Researcher: The target is a copper-binding protein from Ramlibacter, possibly just one domain of it: MAAAFQVQVDAHALTLPVESQGAIQVAQATPPFVNAEVTEVDESAGLVTLQHEDIPNLNMPAMVMPFEVADKKMLQGLKAGDRIRAQFDTVDGKMLLIRLERAR

The starting binder is this nanobody: QVQLQESGGGLVQAGGSLRLSCAASGSSFTLIEGGWYRQAPGKQRELVAHSLSTGSTIYADSVKGRFTISRDNAKNTVYLQMNSLKPEDTAVYYCNAIARSEDNPFELYWGQGTQVTVSS

The two are predicted to dock like this:
Amino acid sequence: MAAAFQVQVDAHALTLPVESQGAIQVAQATPPFVNAEVTEVDESAGLVTLQHEDIPNLNMPAMVMPFEVADKKMLQGLKAGDRIRAQFDTVDGKMLLIRLERAR
Amino acid sequence: QVQLQESGGGLVQAGGSLRLSCAASGSSFTLIEGGWYRQAPGKQRELVAHSLSTGSTIYADSVKGRFTISRDNAKNTVYLQMNSLKPEDTAVYYCNAIARSEDNPFELYWGQGTQVTVSS
């Protein structure tokens, strides 16, 4: 049985187009905050690499992974070693970091 | 689409060495980053080592000084040299790779895993 990424478009290829039918998606649950530690920041490119705990709404296990952020300004002042809480979502097929907060 | 194949696992005595390889194959991709994770029975999968796009590396504290990750982008392969192995290193080792294609800047792939068993 192949790993999860062998079905990157299952919502499209193996299952019927859900978005056109879900016709009715009334409200989306707010994505959970996930704890992470920053390993690299590229503010001008809008990229941050995180060592993060499980991200349930992306079905992604704890790992080190680069992410695009929804707004480059979110990365101002962020540096390697910082601990954050972050929310992620899929927007137009891209996994984005949509919100982050410094953890004390 | 990219597929990862781990190799190099097996049974080794404590103090020994193993070298794991993770070869990525597929069409039209560039290997950007790669990593190794491990999972022992009854435990959560944990990071062992990660090779960042910049060439920097991250290691779990438990393996620092004993394990070395490297990446050969010409061969689309990520390696893990494991020296001074301990029984506590016994686990299934999984590689991952982050690859770029023409249409997607970051795609994550996981291998199927290879067993490493360190006997005391």

How does it sit?

Modeller: All the structures and binding outcomes here are computed rather than measured. Numbering is sequential along each chain, with no antibody scheme.

The nanobody lies mainly against the target's strands. Its framework residues Tyr37 and Trp110 cover target Met63, and Tyr37 hydrogen-bonds to the backbone of target Val64, which binder Leu47, His50 and Ile58 surround. From CDR3, Ile98, Phe106 and Leu108 spread over target Leu47, Met63, Met65 and Pro66. Target Glu40 meets Leu52 and Thr54 of CDR2, with the like-charged Glu33 of CDR1 nearby.

Researcher: The first round changes binder Phe106 to Glu and Leu108 to Met. Phe106 rests on target Leu47 and Pro66, and Leu108 on target Met63 and Met65. What happens?

Modeller: Predicted binding is reduced, and the pose changes. Glu106 makes a backbone-to-backbone hydrogen bond with target Gly93, while Met108 lies against target Met60, Met65 and Met95. A carboxylate probably replaces the ring poorly on a nonpolar patch, though either mutation could be responsible.

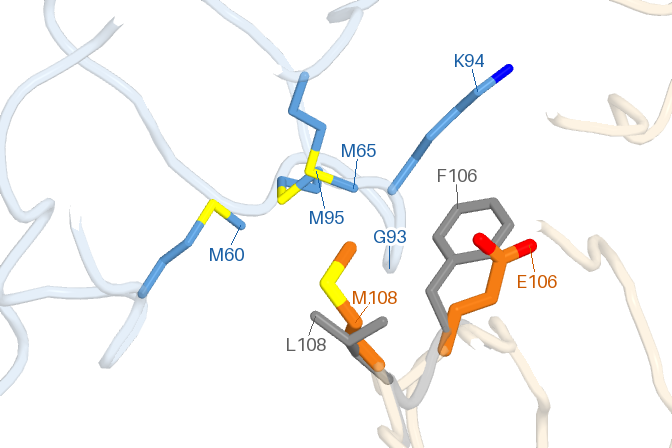
Phe106 to Glu and Leu108 to Met, with the old binder laid onto the new pose, old side chains gray, new ones orange, and target Met60, Met65, Gly93 and Met95 blue. Throughout, dashed lines are the polar contacts of just the one model drawn; the text counts only contacts that most of the models share.

Researcher: What about His50 to Val in CDR2, where histidine contacts target Val64?

Modeller: Predicted binding is essentially unchanged, so the starting design remains the incumbent. Valine also contacts target Val64, suggesting that this packing needs no histidine ring. Binder Glu33 is no longer close to target Glu40, without evident benefit.

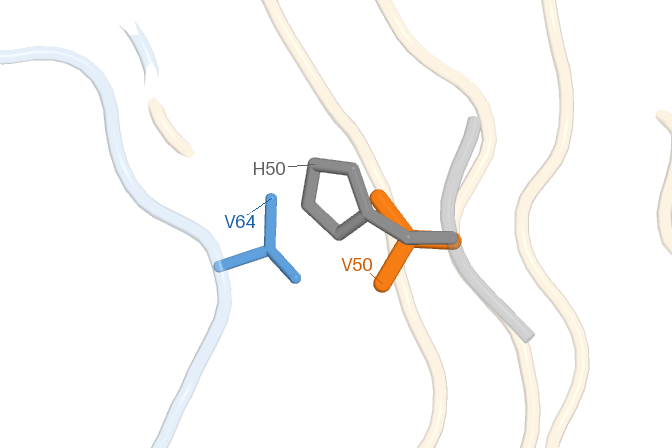
His50 to Val beside target Val64.

Researcher: Next come binder Leu52 to Arg and Pro105 to Leu. Leu52 leans on target Glu40, and Pro105 grazes target Glu68.

Modeller: This variant ranks far lower and has no reliable pose. Arginine might seem a natural partner for glutamate, but it may fit poorly in the leucine's space. Its effect cannot be separated from that of Leu105.

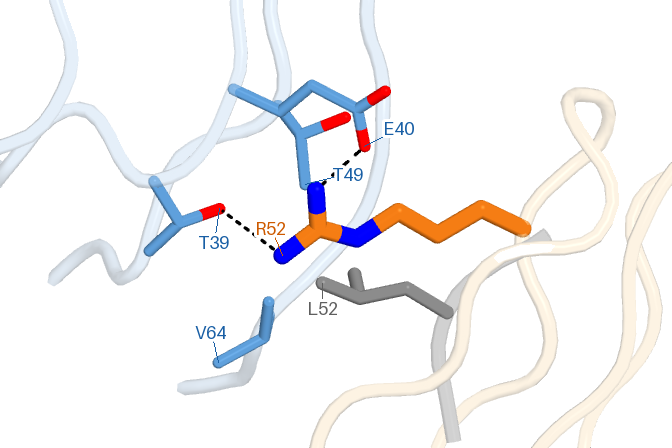
Leu52 to Arg near target Thr39, Glu40, Thr49 and Val64.

Researcher: And Asn96 to Ser with Leu108 to Asp, in CDR3? Asn96 brushes target Met63, while Leu108 covers that residue and target Met65.

Modeller: Predicted binding is greatly reduced, and the binder cannot be placed with confidence. A plausible cause is the cost of burying aspartate's charge among methionines, although Ser96 may contribute.

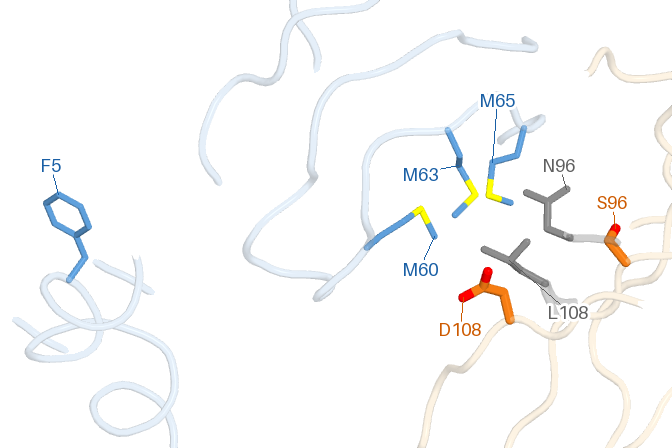
Asn96 to Ser and Leu108 to Asp near target Met60, Met63 and Met65.

Researcher: How do binder Ile58 to Tyr and Pro105 to Ala fare? Ile58 spans target Thr39 and Val64, and Pro105 just reaches target Glu68.

Modeller: The result is expected to be a weaker binder. Tyr58 keeps target Thr39 but loses Val64. Ala105 meets target Lys94, and binder Phe106 gains target Phe67. Losing the Val64 packing may outweigh those additions.

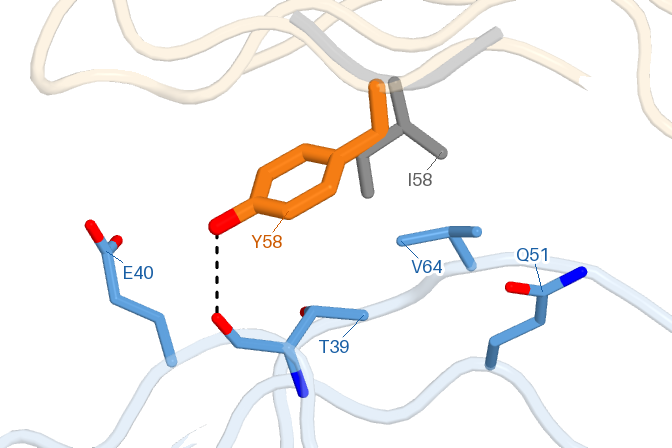
Ile58 to Tyr near target Thr39, Gln51 and Val64.

Researcher: What does binder Pro105 to Ile do alone, starting from that same faint contact with target Glu68?

Modeller: Predicted binding is improved, making this the incumbent. Ile105 settles against target Lys94, and binder Asp103 gains a backbone hydrogen bond with that lysine, though binder Leu108 loses target Met65. Isoleucine probably suits the lysine's hydrocarbon stem, and removing proline may let the loop adjust.

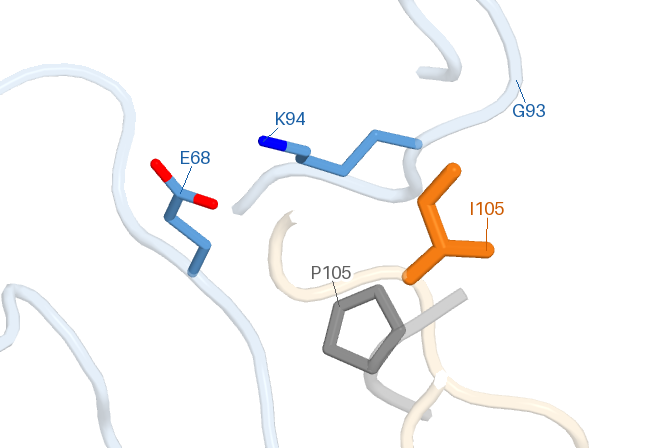
Pro105 to Ile near target Glu68, Gly93 and Lys94.

Researcher: On that background come binder Leu52 to Lys and Tyr109 to Ala. Leu52 lies against target Glu40, while Tyr109 has no consistent target contact.

Modeller: The pair ranks far lower, with no dependable pose. A positive charge at position 52 is again suspect, but removing Tyr109 could also undermine the binder's own loop.

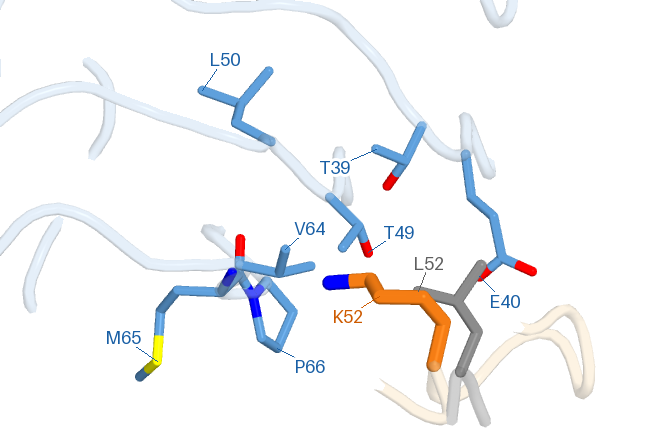
Leu52 to Lys, laid onto the earlier design's pose, near target Glu40, Thr49 and Val64.

Researcher: What of binder His50 to Ile with Arg100 to Met? His50 contacts target Val64, and Arg100 skims target Leu47.

Modeller: This is expected to be a much weaker binder, and its placement is uncertain. Since valine is tolerated at position 50, either isoleucine's extra bulk or the loss of Arg100 could matter. The contacts do not settle which.

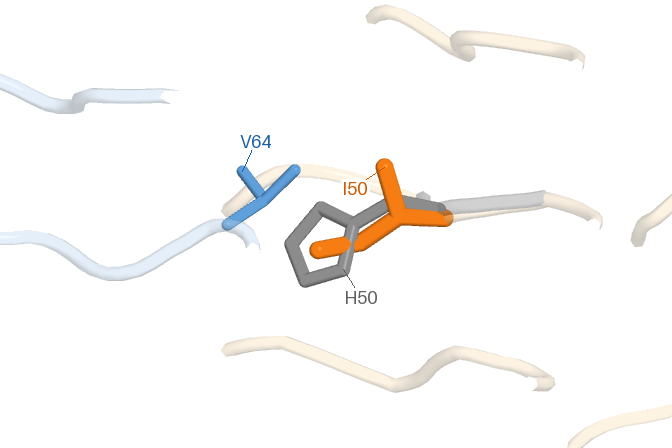
His50 to Ile, laid onto the earlier design's pose, beside target Val64.

Researcher: Then CDR3 takes Asp103 to Trp and Phe106 to Tyr. Asp103 has its backbone hydrogen bond with target Lys94, and Phe106 now covers target Leu47, Met65 and Pro66.

Modeller: Predicted binding is sharply reduced. Trp103 finds no lasting contact, Tyr106 retains only target Leu47, and binder Ile98 loses target Met65. Binder Glu33 and Ser53 gain hydrogen bonds to target Thr49 and Glu40 respectively, and binder Leu52 reaches target Thr39. These apparently cannot replace the lost nonpolar packing.

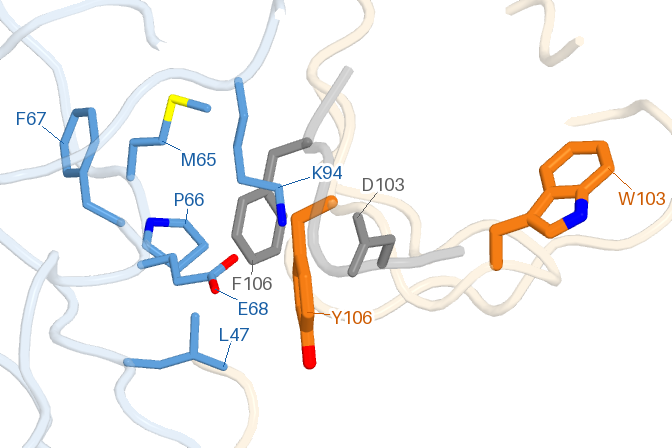
Asp103 to Trp and Phe106 to Tyr near target Leu47, Met65, Pro66 and Lys94.

Researcher: Suppose Phe106 to Tyr, on that same patch, accompanies binder Asn104 to Asp. Asn104 lightly touches target Ala45, Leu47, Glu68 and Lys94.

Modeller: That also ranks far lower, this time without a trustworthy pose. Both Tyr106 variants fare badly, hinting that the patch disfavors a hydroxyl, but neither isolates it. Asp104 might also repel target Glu68.

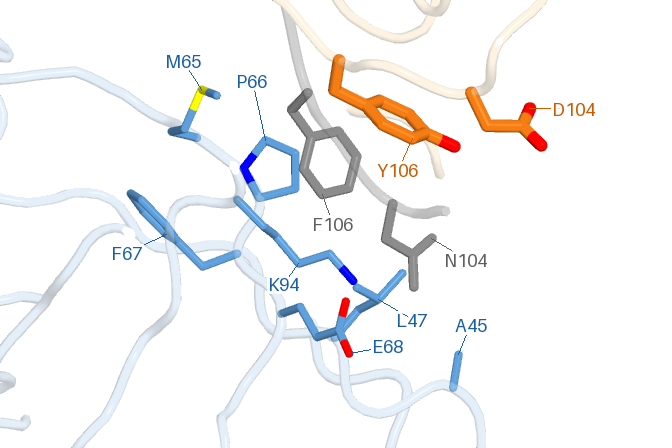
Asn104 to Asp and Phe106 to Tyr, laid onto the earlier design's pose, near target Leu47, Pro66, Glu68 and Lys94.

Researcher: How about binder Glu33 to Tyr with Ile58 to Leu? Glu33 sits near the negative charge of target Glu40, and Ile58 contacts target Thr39 and Val64.

Modeller: Predicted binding is greatly reduced, and no clear pose emerges. Any relief from repulsion may be outweighed by tyrosine's bulk or by leucine's different branching.

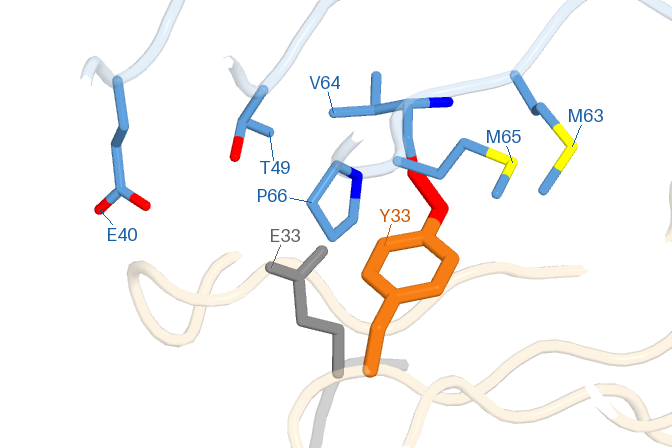
Glu33 to Tyr near target Glu40, Thr49 and Pro66.

Researcher: Next are binder Thr54 to Ser and Asn104 to Gly. Thr54 presses against target Glu40 and hydrogen-bonds to it, while Asn104 brushes target Ala45, Leu47, Glu68 and Lys94.

Modeller: This design ranks higher, and both mutations join the incumbent. Ser54 keeps the hydrogen bond, and Gly104 only grazes target Glu68 and Lys94. Binder Arg100, Phe106 and Leu108 gain packing against target Leu47, Phe67 and Met65 respectively, while binder Asp103 loses its bond to target Lys94. Glycine may let CDR3 settle more closely, though serine could share the credit.

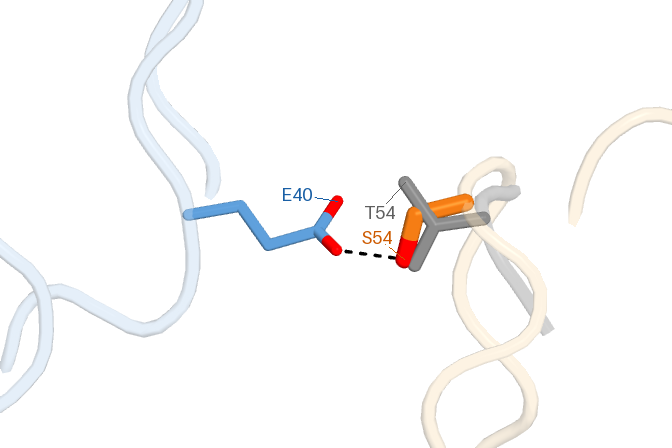
Thr54 to Ser beside target Glu40.

Researcher: And Ser53 to Tyr in CDR2, where serine scarcely reaches target Glu40?

Modeller: Predicted binding is reduced. Tyr53 makes a backbone hydrogen bond with target Glu40, and binder Glu33 bonds to target Thr49. However, binder Ile58, Arg100 and Phe106 lose target Thr39, Leu47 and Phe67 respectively. Accommodating the ring may loosen packing elsewhere.

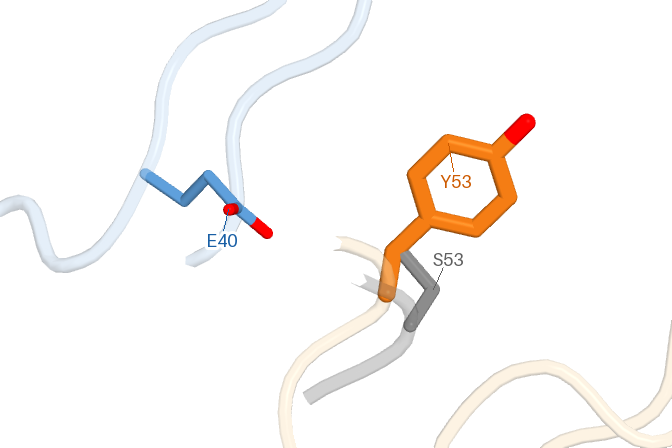
Ser53 to Tyr beside target Glu40.

Researcher: Binder Ser56 also grazes target Glu40. What does Ser56 to Gly do?

Modeller: It ranks about level with the incumbent, which stays. Gly56 has no persistent target contact, so the serine's light touch probably contributes little.

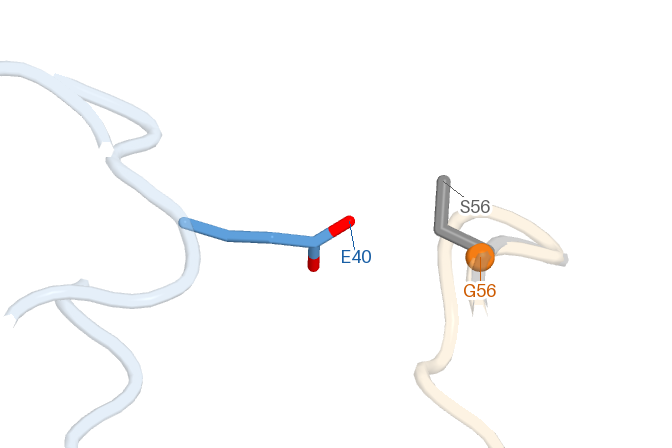
Ser56 to Gly near target Glu40.

Researcher: What about binder Leu52 to Asp with Ser56 to Tyr? Leu52 now rests on target Glu40 and Thr49, with Ser56 at the edge of that glutamate.

Modeller: A much weaker binder is expected, with no reliable placement. Aspartate could repel target Glu40. Charges of both signs at position 52 accompany large losses, suggesting that leucine's nonpolar fit matters, although each comes with a second mutation.

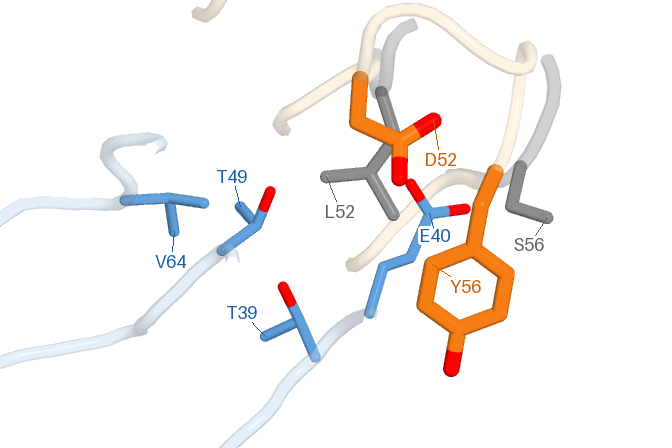
Leu52 to Asp and Ser56 to Tyr, laid onto the earlier design's pose, near target Glu40 and Thr49.

Researcher: In CDR1, Thr30 to Pro and Ile32 to Tyr replace residues that make no regular contact with the target. What follows?

Modeller: Predicted binding is improved, and both are carried forward. Tyr32 reaches target Pro66 while Pro30 stays out of steady contact. Binder Phe106 loses target Phe67, and binder Leu108 loses target Met65. Aromatic rings pack well against proline, which may explain the gain, though Pro30 could help by shaping the loop.

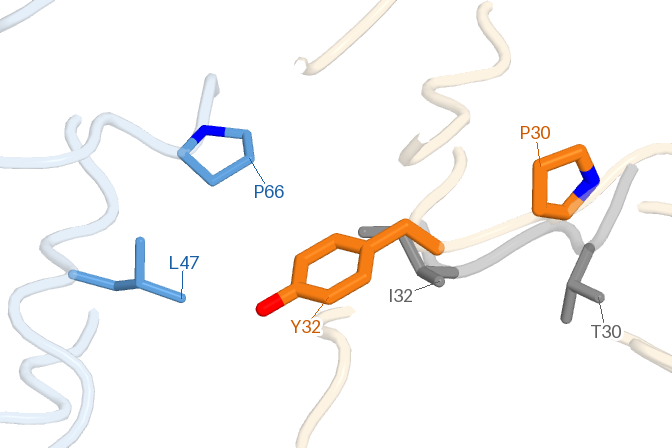
Thr30 to Pro and Ile32 to Tyr, with target Leu47 and Pro66.

Researcher: And binder Ser53 to Arg, given serine's marginal contact with target Glu40?

Modeller: Predicted binding is about unchanged, so serine stays. Arginine also only brushes target Glu40, apparently forming no salt bridge, and binder Leu108 loses a contact with target Met60.

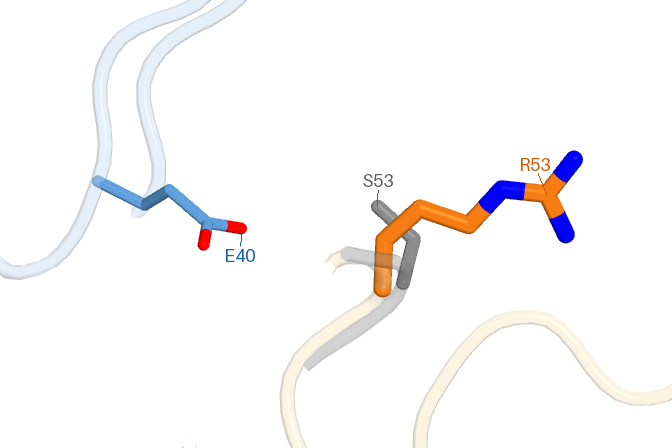
Ser53 to Arg beside target Glu40.

Researcher: Which design is best overall?

Modeller: The one carrying Thr30 to Pro, Ile32 to Tyr, Thr54 to Ser, Asn104 to Gly and Pro105 to Ile. It ranks far higher than the start and has a confidently predicted interface. Its sequence is: QVQLQESGGGLVQAGGSLRLSCAASGSSFPLYEGGWYRQAPGKQRELVAHSLSSGSTIYADSVKGRFTISRDNAKNTVYLQMNSLKPEDTAVYYCNAIARSEDGIFELYWGQGTQVTVSS

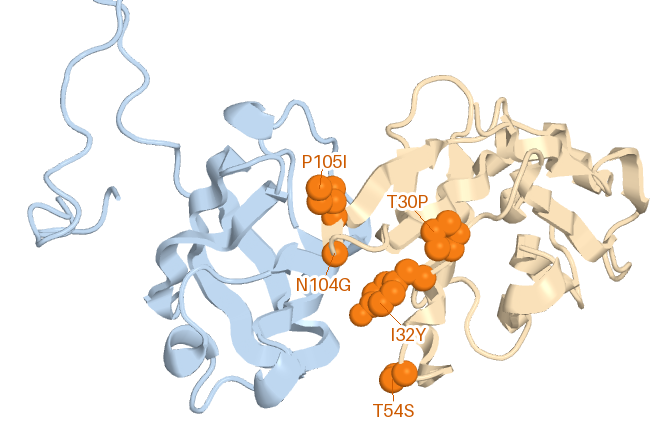
The whole final complex, with the target pale blue, the binder pale orange, and side chains that differ from the start as orange spheres.

Researcher: So what does this target want from a binder?

Modeller: The predictions favor nonpolar cover along target Met63 to Pro66. Binder Tyr37, Leu108 and Trp110 serve target Met63; binder Leu47, His50 and Ile58 serve target Val64; and binder Tyr32, Ile98 and Phe106 serve target Pro66. Tyr37, Leu47, Ile98 and Trp110 of the binder are never varied, so their importance is inferred from contacts alone.

At the edges, they favor binder Ile105 against target Lys94, the only improvement traced to a single mutation, with flexible Gly104 beside it. Around target Glu40, they favor leucine at binder position 52 and a small hydrogen-bonding side chain at 54.

They disfavor tyrosine at binder position 53. Paired mutations also argue, less certainly, against charges at 52, 106 and 108, a hydroxyl on the ring at 106, and replacing Ile58. On this surface, new hydrogen bonds generally do not appear to repay lost nonpolar packing.